# Reading a nanobody interface on a sel1 repeat protein, one mutation at a time

## The starting pose

The target is a sel1 repeat family protein from *Morganella*, and the sequence shown may be one domain of it. Sel1 repeats are short helical motifs that stack side by side. The binder is a nanobody, a single antibody domain that makes contact mainly through three loops: CDR1, CDR2 and CDR3. Every structure and every binding effect described here is computed; none has been measured in a laboratory.

Target sequence: MQNIELLNIKAIQGETNAQFLLGTLYLTGRYGVKKDIEKGKYYLRIAAGKGDSDAKRFLALQYYNEKDYIEFLTLFYEYCRDIIEQSAE

Starting nanobody: EVQLVESGGGLVQPGGSLRLSCAASGFTFRFYMMAWFRQAPGKEREFVAESIRPDAILYGASVVGRFTMSRDDSKNTVYLQMNSLRAEDTAVYYCAALPEGTPDDDPYYWGQGTLVTVSS

Structure prediction before any mutation:
Amino acid sequence: MQNIELLNIKAIQGETNAQFLLGTLYLTGRYGVKKDIEKGKYYLRIAAGKGDSDAKRFLALQYYNEKDYIEFLTLFYEYCRDIIEQSAE
Amino acid sequence: EVQLVESGGGLVQPGGSLRLSCAASGFTFRFYMMAWFRQAPGKEREFVAESIRPDAILYGASVVGRFTMSRDDSKNTVYLQMNSLRAEDTAVYYCAALPEGTPDDDPYYWGQGTLVTVSS
């Protein structure tokens, strides 16, 4: 059994890792979490807006699965740019 | 061909420690959620830990505080550090991989497992 309540508290408090993790759990509905795509997107958008590159990737994959290719390409481009910038350091 | 190869299992006394490793190949490791599961004889497979990335890790309630999962994307390897081992931790431990963004509860790929026995 997972402690989803602690994760919810941390996400509400604005911890980016918690927002990313909670978003992925809602997108997949694993480990006893009820799947909720819109709630997953909500938290992932917050994390992505703070510069979390993996949140951009998860959102992009979700938009691709929904056949929303413009949003997919926008986020995937941002993700790839992040990765290029990180590897140049 | 995808391969997940666990190692590090063995016999250990209660209160002891073991470190498991899982070497992965045949897929783009960075884009997979990696997990550890275990199965004791006569019981259902139990979630142990999942790592989406090095700083995003979930633990099962029965192991939180005692087990530490880590992930090294540069080496395509995940680890499970098991401390304060108990008899009820005796099981075959499996490494597993799911692609990111998949809605399924079940991993796509499983290792063959490594046996951990905790006995005095």

Residue numbers simply count along each chain, without an antibody numbering scheme.

In the starting model, CDR2 lies across the middle of the interface. Binder I52 and A56 rest against target F20, with I52 also reaching target T24 and F58. Binder L58 sits among target L21, L25 and Y31. Around this greasy center are polar contacts. Binder R53 forms salt bridges with target D52 and D54 and a hydrogen bond to target N17, which binder D55 also holds. Binder E50 pairs with target R30, and E100 in CDR3 pairs with target R57. From CDR1, binder F31 lies against target R57, M33 against target R30, and R30 hydrogen-bonds to target Y79 despite having the like-charged target R57 nearby.

Each variant below is compared with the baseline, meaning the best predicted design up to that point. For now, that is the starting nanobody.

## The outer positions of the loops

The first variant is F31L/D105N. Binder F31 covers target R57 from CDR1, while D105, in CDR3, is at the fringe near target G29 and R30. The predicted binding is essentially unchanged, so the baseline stays. L31 no longer has a steady contact, and N105 remains at the fringe. Binder R30 also loses its hydrogen bond to target Y79. Perhaps none of these edge contacts contributes much, though two mutations together could mask opposing effects.

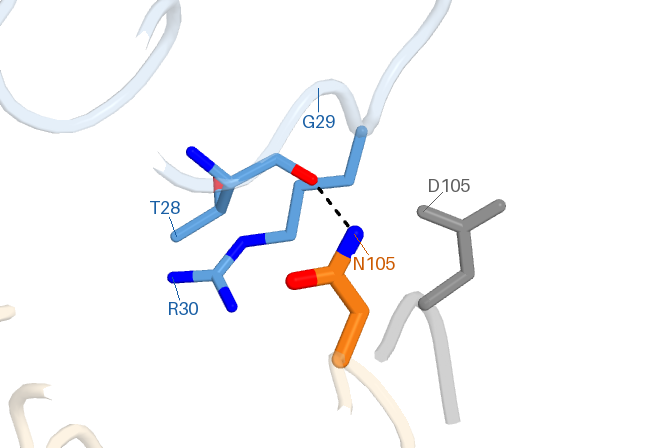
D105N in close-up, with the old side chain gray, the new one orange and target residues T28, G29 and R30 blue. Only one of the repeated predictions is pictured each time, with dashes for its possible hydrogen bonds; the text counts only contacts that most of the models share.

Next comes I57V. Binder I57, in CDR2, only grazes target L21. By the model, this variant is about as likely to bind as the baseline, which is kept. V57 grazes the same leucine. The likely reason is that one small greasy side chain replaces another where there is little contact to alter.

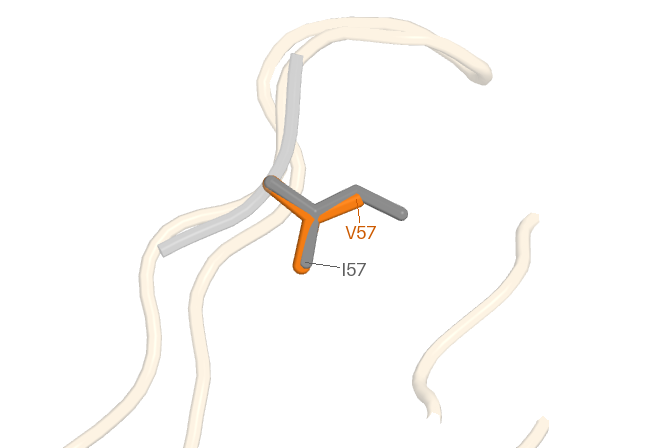
I57V in close-up, with no target residue close enough to be drawn.

D105G returns to the fringe of CDR3 and removes the side chain near target G29 and R30 altogether. The modelled interaction is neither clearly stronger nor clearly weaker, and the baseline remains. G105 has no steady contact of its own. Since the aspartate held little to begin with, its removal probably costs little.

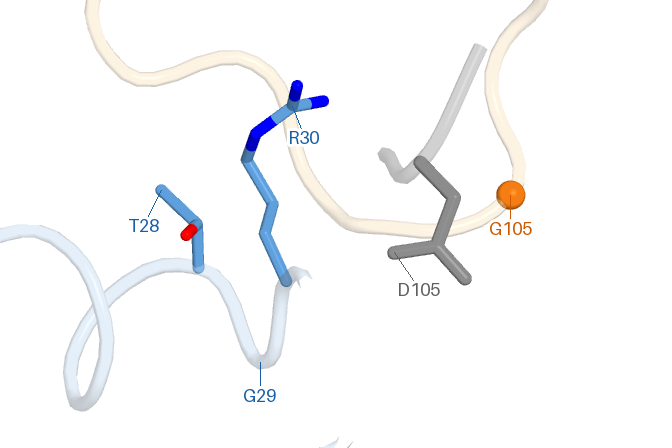
D105G in close-up, with target residues T28, G29 and R30.

## The middle of CDR2

R53I/P103N changes a central residue and an outer one. Binder R53 bridges to target D52 and D54, hydrogen-bonds to target N17 and lies against target F20. Binder P103, in CDR3, is merely near target T28 and K35. This variant is a poorer predicted binder, so the baseline stays. The model does not settle on a reliable arrangement, and new contacts cannot be read. Isoleucine has no charge to offer the two target aspartates, which may explain the drop, but P103N is not ruled out.

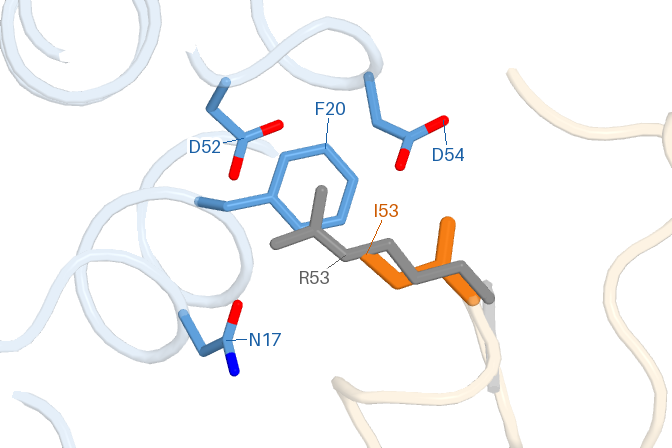
R53I in close-up, with target residues N17, F20, D52 and D54.

I52V trims one carbon from a binder side chain that touches target F20, T24 and F58. The mutation is expected to help, and the variant becomes the new baseline. V52 keeps target F20 and F58 and exchanges T24 for L21. Nearby, binder F37 now meets target Y31, while binder L58 leaves target L21 and reaches N3 and I4. A plausible reading is that the smaller side chain lets its neighbors settle more closely.

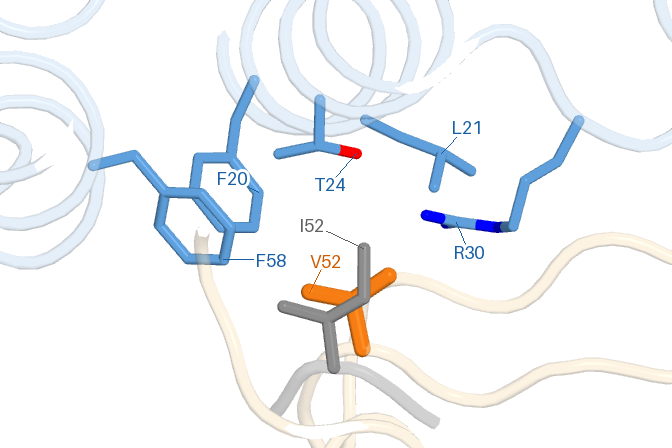
I52V in close-up, with target residues F20, L21, T24, R30 and F58.

L58E alters the binder leucine that now rests against target N3, I4, L25 and Y31. The modelled interaction becomes much weaker, and the baseline is unchanged. No dependable pose emerges for E58. The probable cause is charge: glutamate is poorly suited to surroundings made largely of greasy and aromatic side chains.

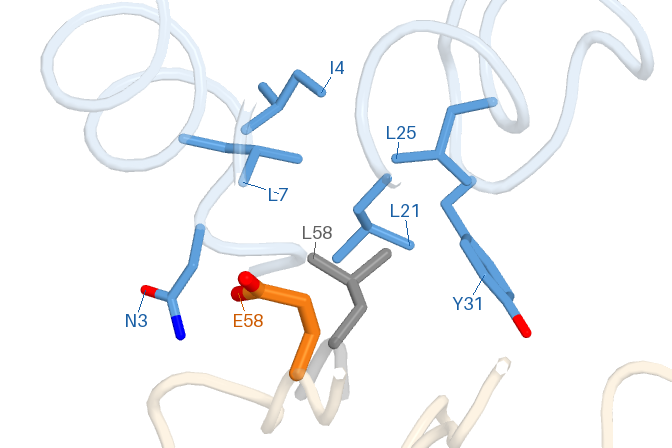
L58E in close-up, with target residues N3, I4, L7, L21, L25 and Y31.

## Between target R57 and target N17

F31W enlarges the aromatic ring that binder F31 holds against target R57. This variant is less likely to bind, by the model, and the baseline stays. W31 still covers target R57, but binder L58 loses its contact with target I4. The direct contact looks intact, so the contacts do not really explain the decline.

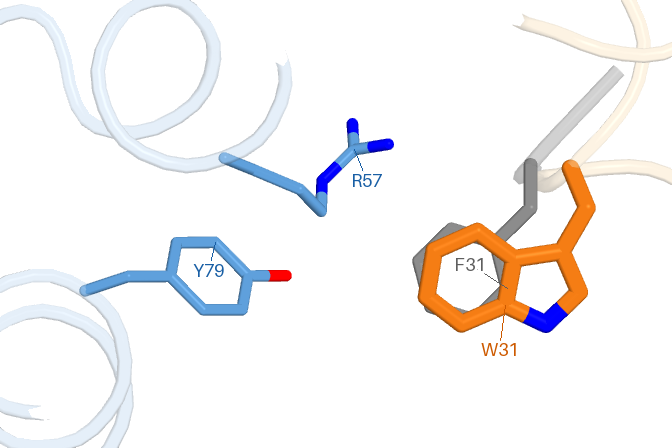
F31W in close-up, with target residues R57 and Y79.

V52I/D55G restores the starting isoleucine at position 52 and strips the side chain from position 55. In the baseline, binder V52 touches target F20, L21 and F58. Binder D55 hydrogen-bonds to target N17 through both its side chain and its backbone. The pair is expected to hurt badly, and the baseline holds. No trustworthy pose is available. V52I alone would simply recreate the starting design, whose predicted deficit is smaller, so D55G probably adds to the harm.

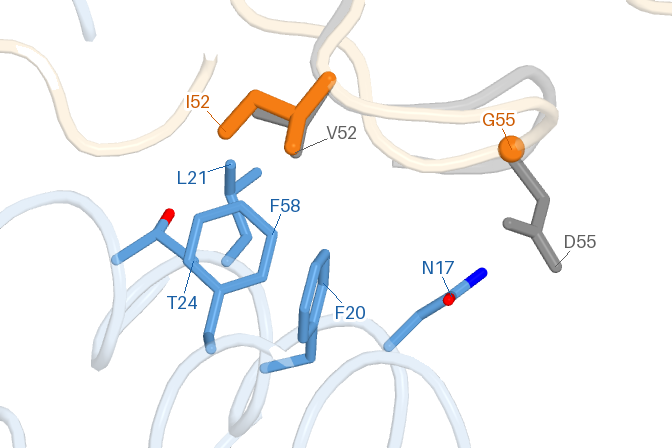
V52I/D55G in close-up, with target residues N17, F20, L21, T24 and F58.

R53I/D55S replaces two neighboring polar residues of the binder: R53, with its links to target D52, D54 and N17, and D55, with its hydrogen bonds to target N17. The result is a poorer predicted binder, and the baseline remains. I53 still lies against target F20 and D54, but S55 only skims target N17. The loss of salt bridges and hydrogen bonds is a likely reason, though the two mutations cannot be separated here.

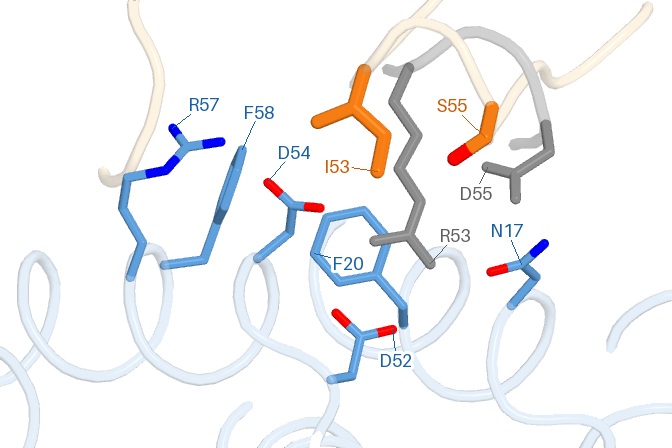
R53I/D55S in close-up, with target residues N17, F20, D52, D54, R57 and F58.

A56M/D104V pairs a CDR2 change with one in CDR3. Binder A56 rests against target F20, and D104 hovers near target T28 and K35. By the model, this variant is far less likely to bind, so the baseline is retained. Neither new side chain can be placed with confidence. Methionine is much larger than alanine and may not fit beside target F20, but D104V could also be responsible.

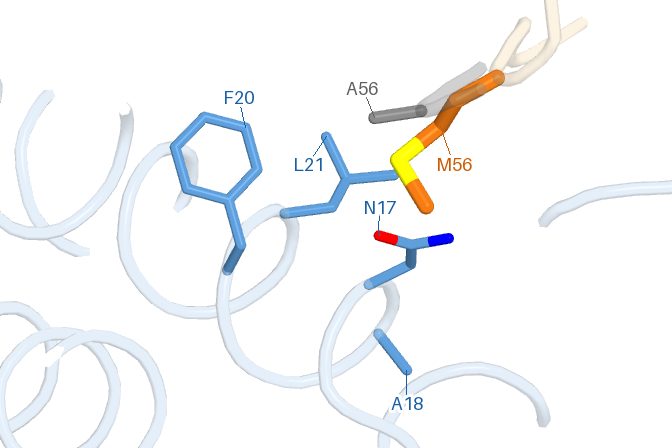
A56M in close-up, with target residues N17, A18, F20 and L21.

F31W/L98D brings back the tryptophan next to target R57 and adds a charge at binder L98, a CDR3 residue with no steady target contact. The predicted loss is large, and the baseline stays. W31 now touches target R57 and Y79, while D98 comes near target R30. F31W alone gives a smaller predicted drop, so L98D appears to make matters worse. The contacts do not show why, since an aspartate near an arginine might be expected to help.

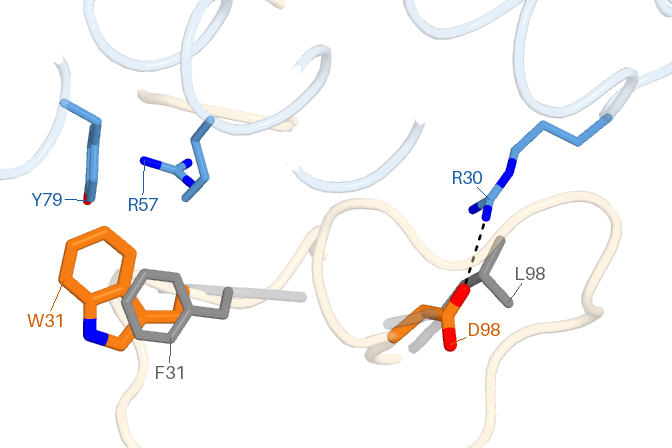
F31W/L98D in close-up, with target residues R30, R57 and Y79.

D55G tests position 55 by itself, removing the aspartate side chain that touches and hydrogen-bonds to target N17. The mutation is expected to hurt, and the baseline is kept. The backbone of G55 still hydrogen-bonds to target N17, but the side-chain bond is gone. Glycine has no side chain with which to make it, which is the simplest explanation. Binder L58 also loses target I4.

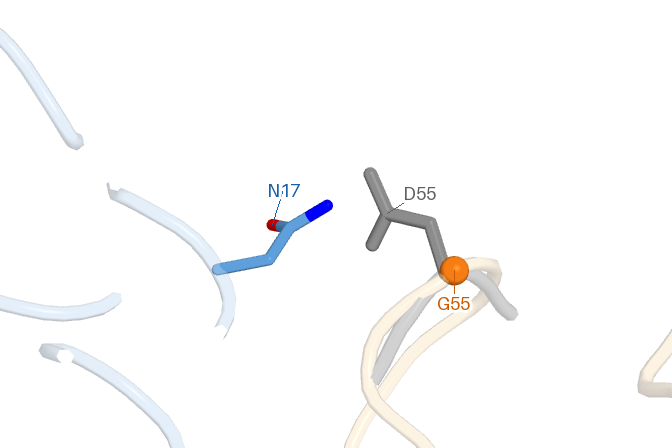
D55G in close-up, with target residue N17.

R53D/L98I reverses the charge at binder R53, the partner of target D52 and D54, and reshapes L98, which has no steady contact. The modelled interaction weakens severely, leaving the baseline in place. The model offers no reliable pose. An aspartate facing two target aspartates would probably meet repulsion instead of attraction, although L98I may contribute.

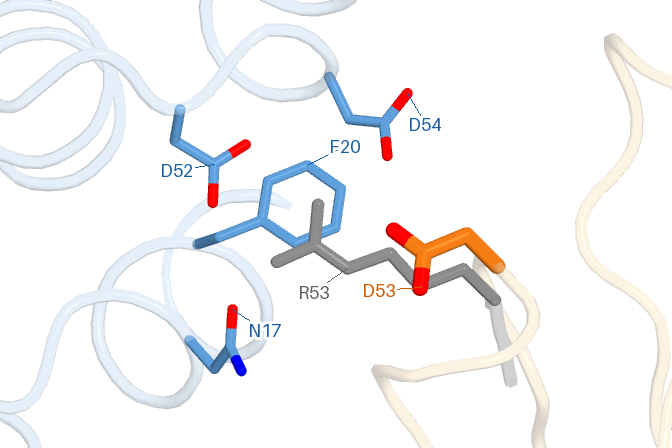
R53D in close-up, with target residues N17, F20, D52 and D54.

## CDR3, and CDR2 beside target Y31

L98Y/Y108H alters two CDR3 positions. Binder L98 has no steady contact, whereas binder Y108 hydrogen-bonds to target Y31. Together the mutations make a poorer predicted binder, and the baseline stays. Y98 gains a hydrogen bond to target Y31 just as H108 loses one. Binder F37 also leaves target Y31, and binder L58 leaves target N3 and I4. Those lost greasy contacts may tip the balance, but the pair hides which mutation matters.

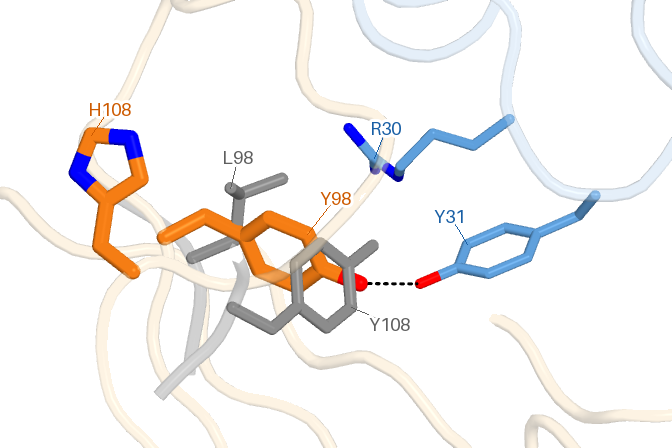
L98Y/Y108H in close-up, with target residues R30 and Y31.

I57T/L58F changes two adjacent CDR2 residues. Binder I57 grazes target L21, and L58 rests against target N3, I4, L25 and Y31. The variant is more likely to bind, by the model, and becomes the new baseline. T57 still only grazes target L21. Binder F58 keeps all four of the leucine's contacts and adds target L7 and L21, while the D55 backbone loses its hydrogen bond to target N17. The larger aromatic side chain offers more greasy surface, a likely source of the gain, though I57T cannot be excluded.

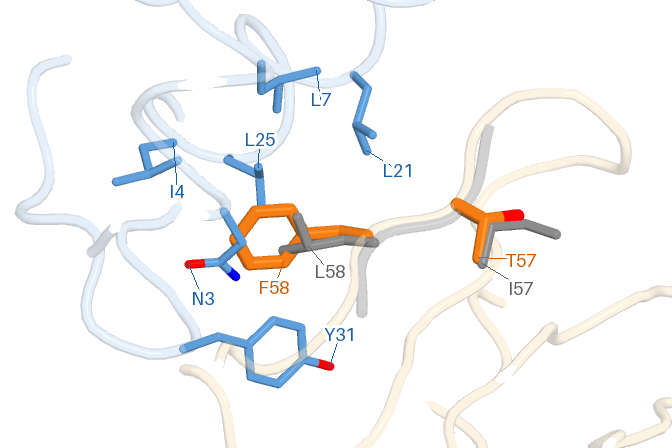
I57T/L58F in close-up, with target residues N3, I4, L7, L21, L25 and Y31.

E100Q neutralizes the CDR3 glutamate that forms a salt bridge with target R57 and lies against target F58. The modelled interaction gets stronger, and this variant is the new baseline. Q100 keeps the contact with target F58 and has a hydrogen bond to target R57 in place of the salt bridge. One possible reason is that a neutral side chain gives up its surrounding water more cheaply than a charged one.

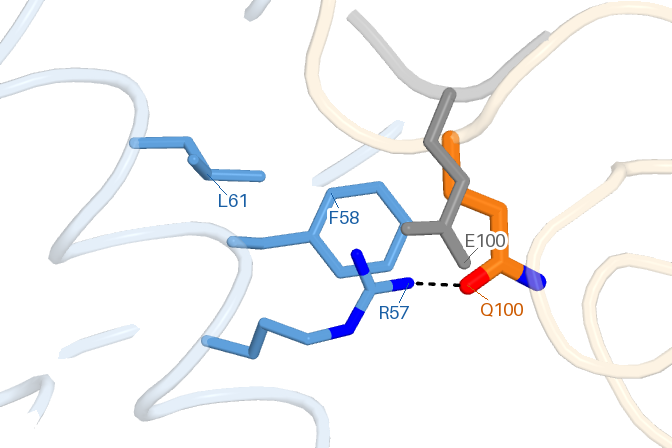
E100Q in close-up, with target residues R57, F58 and L61.

## Across the three loops

R30Y/V52Y places a tyrosine in CDR1 and another in CDR2. Binder R30 now forms a salt bridge with target D54, with target R57 still close by, and binder V52 touches target F20 and F58. The pair is expected to hurt greatly, so the baseline remains. Y30 hydrogen-bonds to target D54, and Y52 keeps both aromatic contacts. However, binder M33 and E50 no longer rest against target R30. The bulk of tyrosine at position 52 may disturb the fit, but losing the charge at position 30 could matter too.

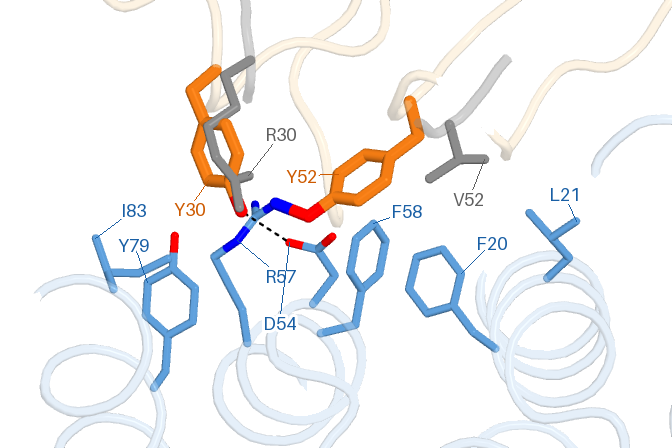
R30Y/V52Y in close-up, with target residues F20, L21, D54, R57, F58, Y79 and I83.

M33D/G101E adds two acids. Binder M33 lies against target R30, and G101, in CDR3, is at the edge of target F58, L61 and N65. This is a poorer predicted binder, and the baseline stays. D33 forms a salt bridge with target R30, E101 touches target L61, and binder L98 meets target R30. More contacts do not bring a better prediction. Perhaps D33 and the nearby binder E50 repel each other around the same arginine, but the contacts do not settle it.

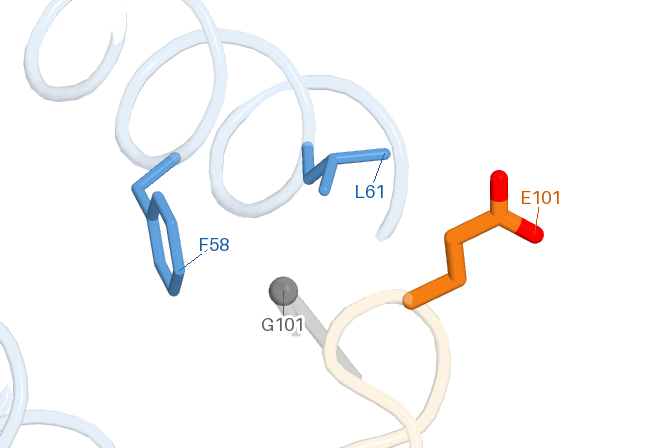
G101E in close-up, with target residues F58 and L61.

R53P/F58R changes two CDR2 residues with different roles. Binder R53 links to target D52, D54 and N17, while binder F58 sits among target N3, I4, L7, L21, L25 and Y31. The modelled interaction becomes far weaker, and the baseline is unchanged. No credible pose is found. A charged arginine is probably out of place in those greasy surroundings, though R53P may share the blame.

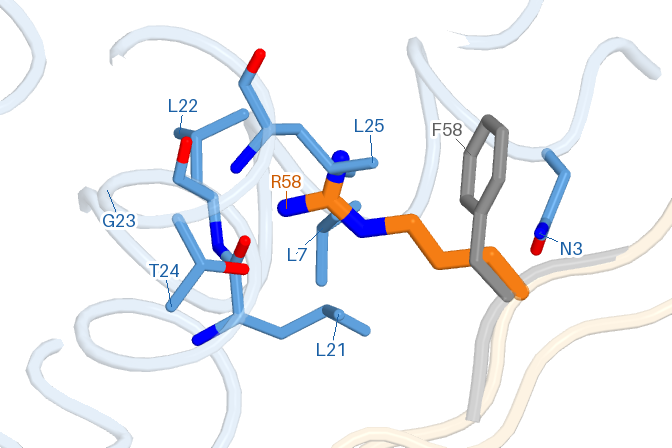
F58R in close-up, laid onto the earlier design's pose, with target residues N3, L7, L21, L22, G23, T24 and L25.

## The design that emerges

The best predicted design carries I52V, I57T, L58F and E100Q. It is a far better predicted binder than the starting nanobody, and its modelled interface is moderately confident.

Final nanobody: EVQLVESGGGLVQPGGSLRLSCAASGFTFRFYMMAWFRQAPGKEREFVAESVRPDATFYGASVVGRFTMSRDDSKNTVYLQMNSLRAEDTAVYYCAALPQGTPDDDPYYWGQGTLVTVSS

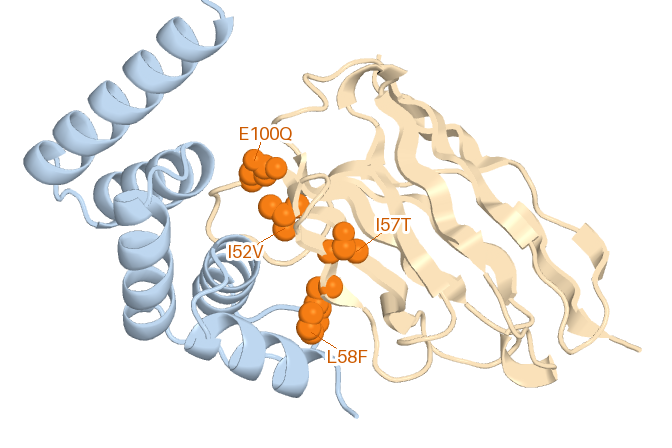
The whole final complex, with the target pale blue, the binder pale orange and the side chains that differ from the start shown as orange spheres.

## What this target wants from a binder

The predictions favor a large greasy side chain at binder position 58, among target N3, I4, L7, L21, L25 and Y31. Phenylalanine arrives alongside I57T, so its own share is unproven. Charge there looks unwelcome: glutamate alone is strongly disfavored, and arginine appears in a similarly poor pair.

At position 52, against target F20 and F58, a compact greasy residue is favored. Valine is predicted to beat isoleucine in a direct comparison, and the bulkier tyrosine appears only in a poor pair. Alanine at position 56 also seems worth keeping, although methionine was never tried alone.

Around that center, the polar partners matter. Aspartate at position 55 suits target N17, and removing its side chain alone is expected to hurt. Arginine at position 53 suits target D52 and D54. Isoleucine, aspartate and proline all appear there in poorer variants, but always with a second mutation. Binder E50 keeps its salt bridge with target R30 throughout the final model, but no variant tests it.

At position 100, facing target R57 and F58, the predictions favor neutral glutamine over glutamate. A salt bridge is therefore not automatically the better choice, and the added acids of M33D/G101E point the same way. At position 31, phenylalanine is preferred to tryptophan, while leucine, tested with D105N, makes little difference. Position 105 seems tolerant, and so is position 57 when isoleucine becomes valine.

In short, the predictions favor a greasy, well-fitted CDR2 center flanked by an arginine for the target's aspartates and an aspartate for its asparagine. They advise against charge in the greasy cluster, extra bulk beside target F20, and judging a mutation by its number of contacts alone.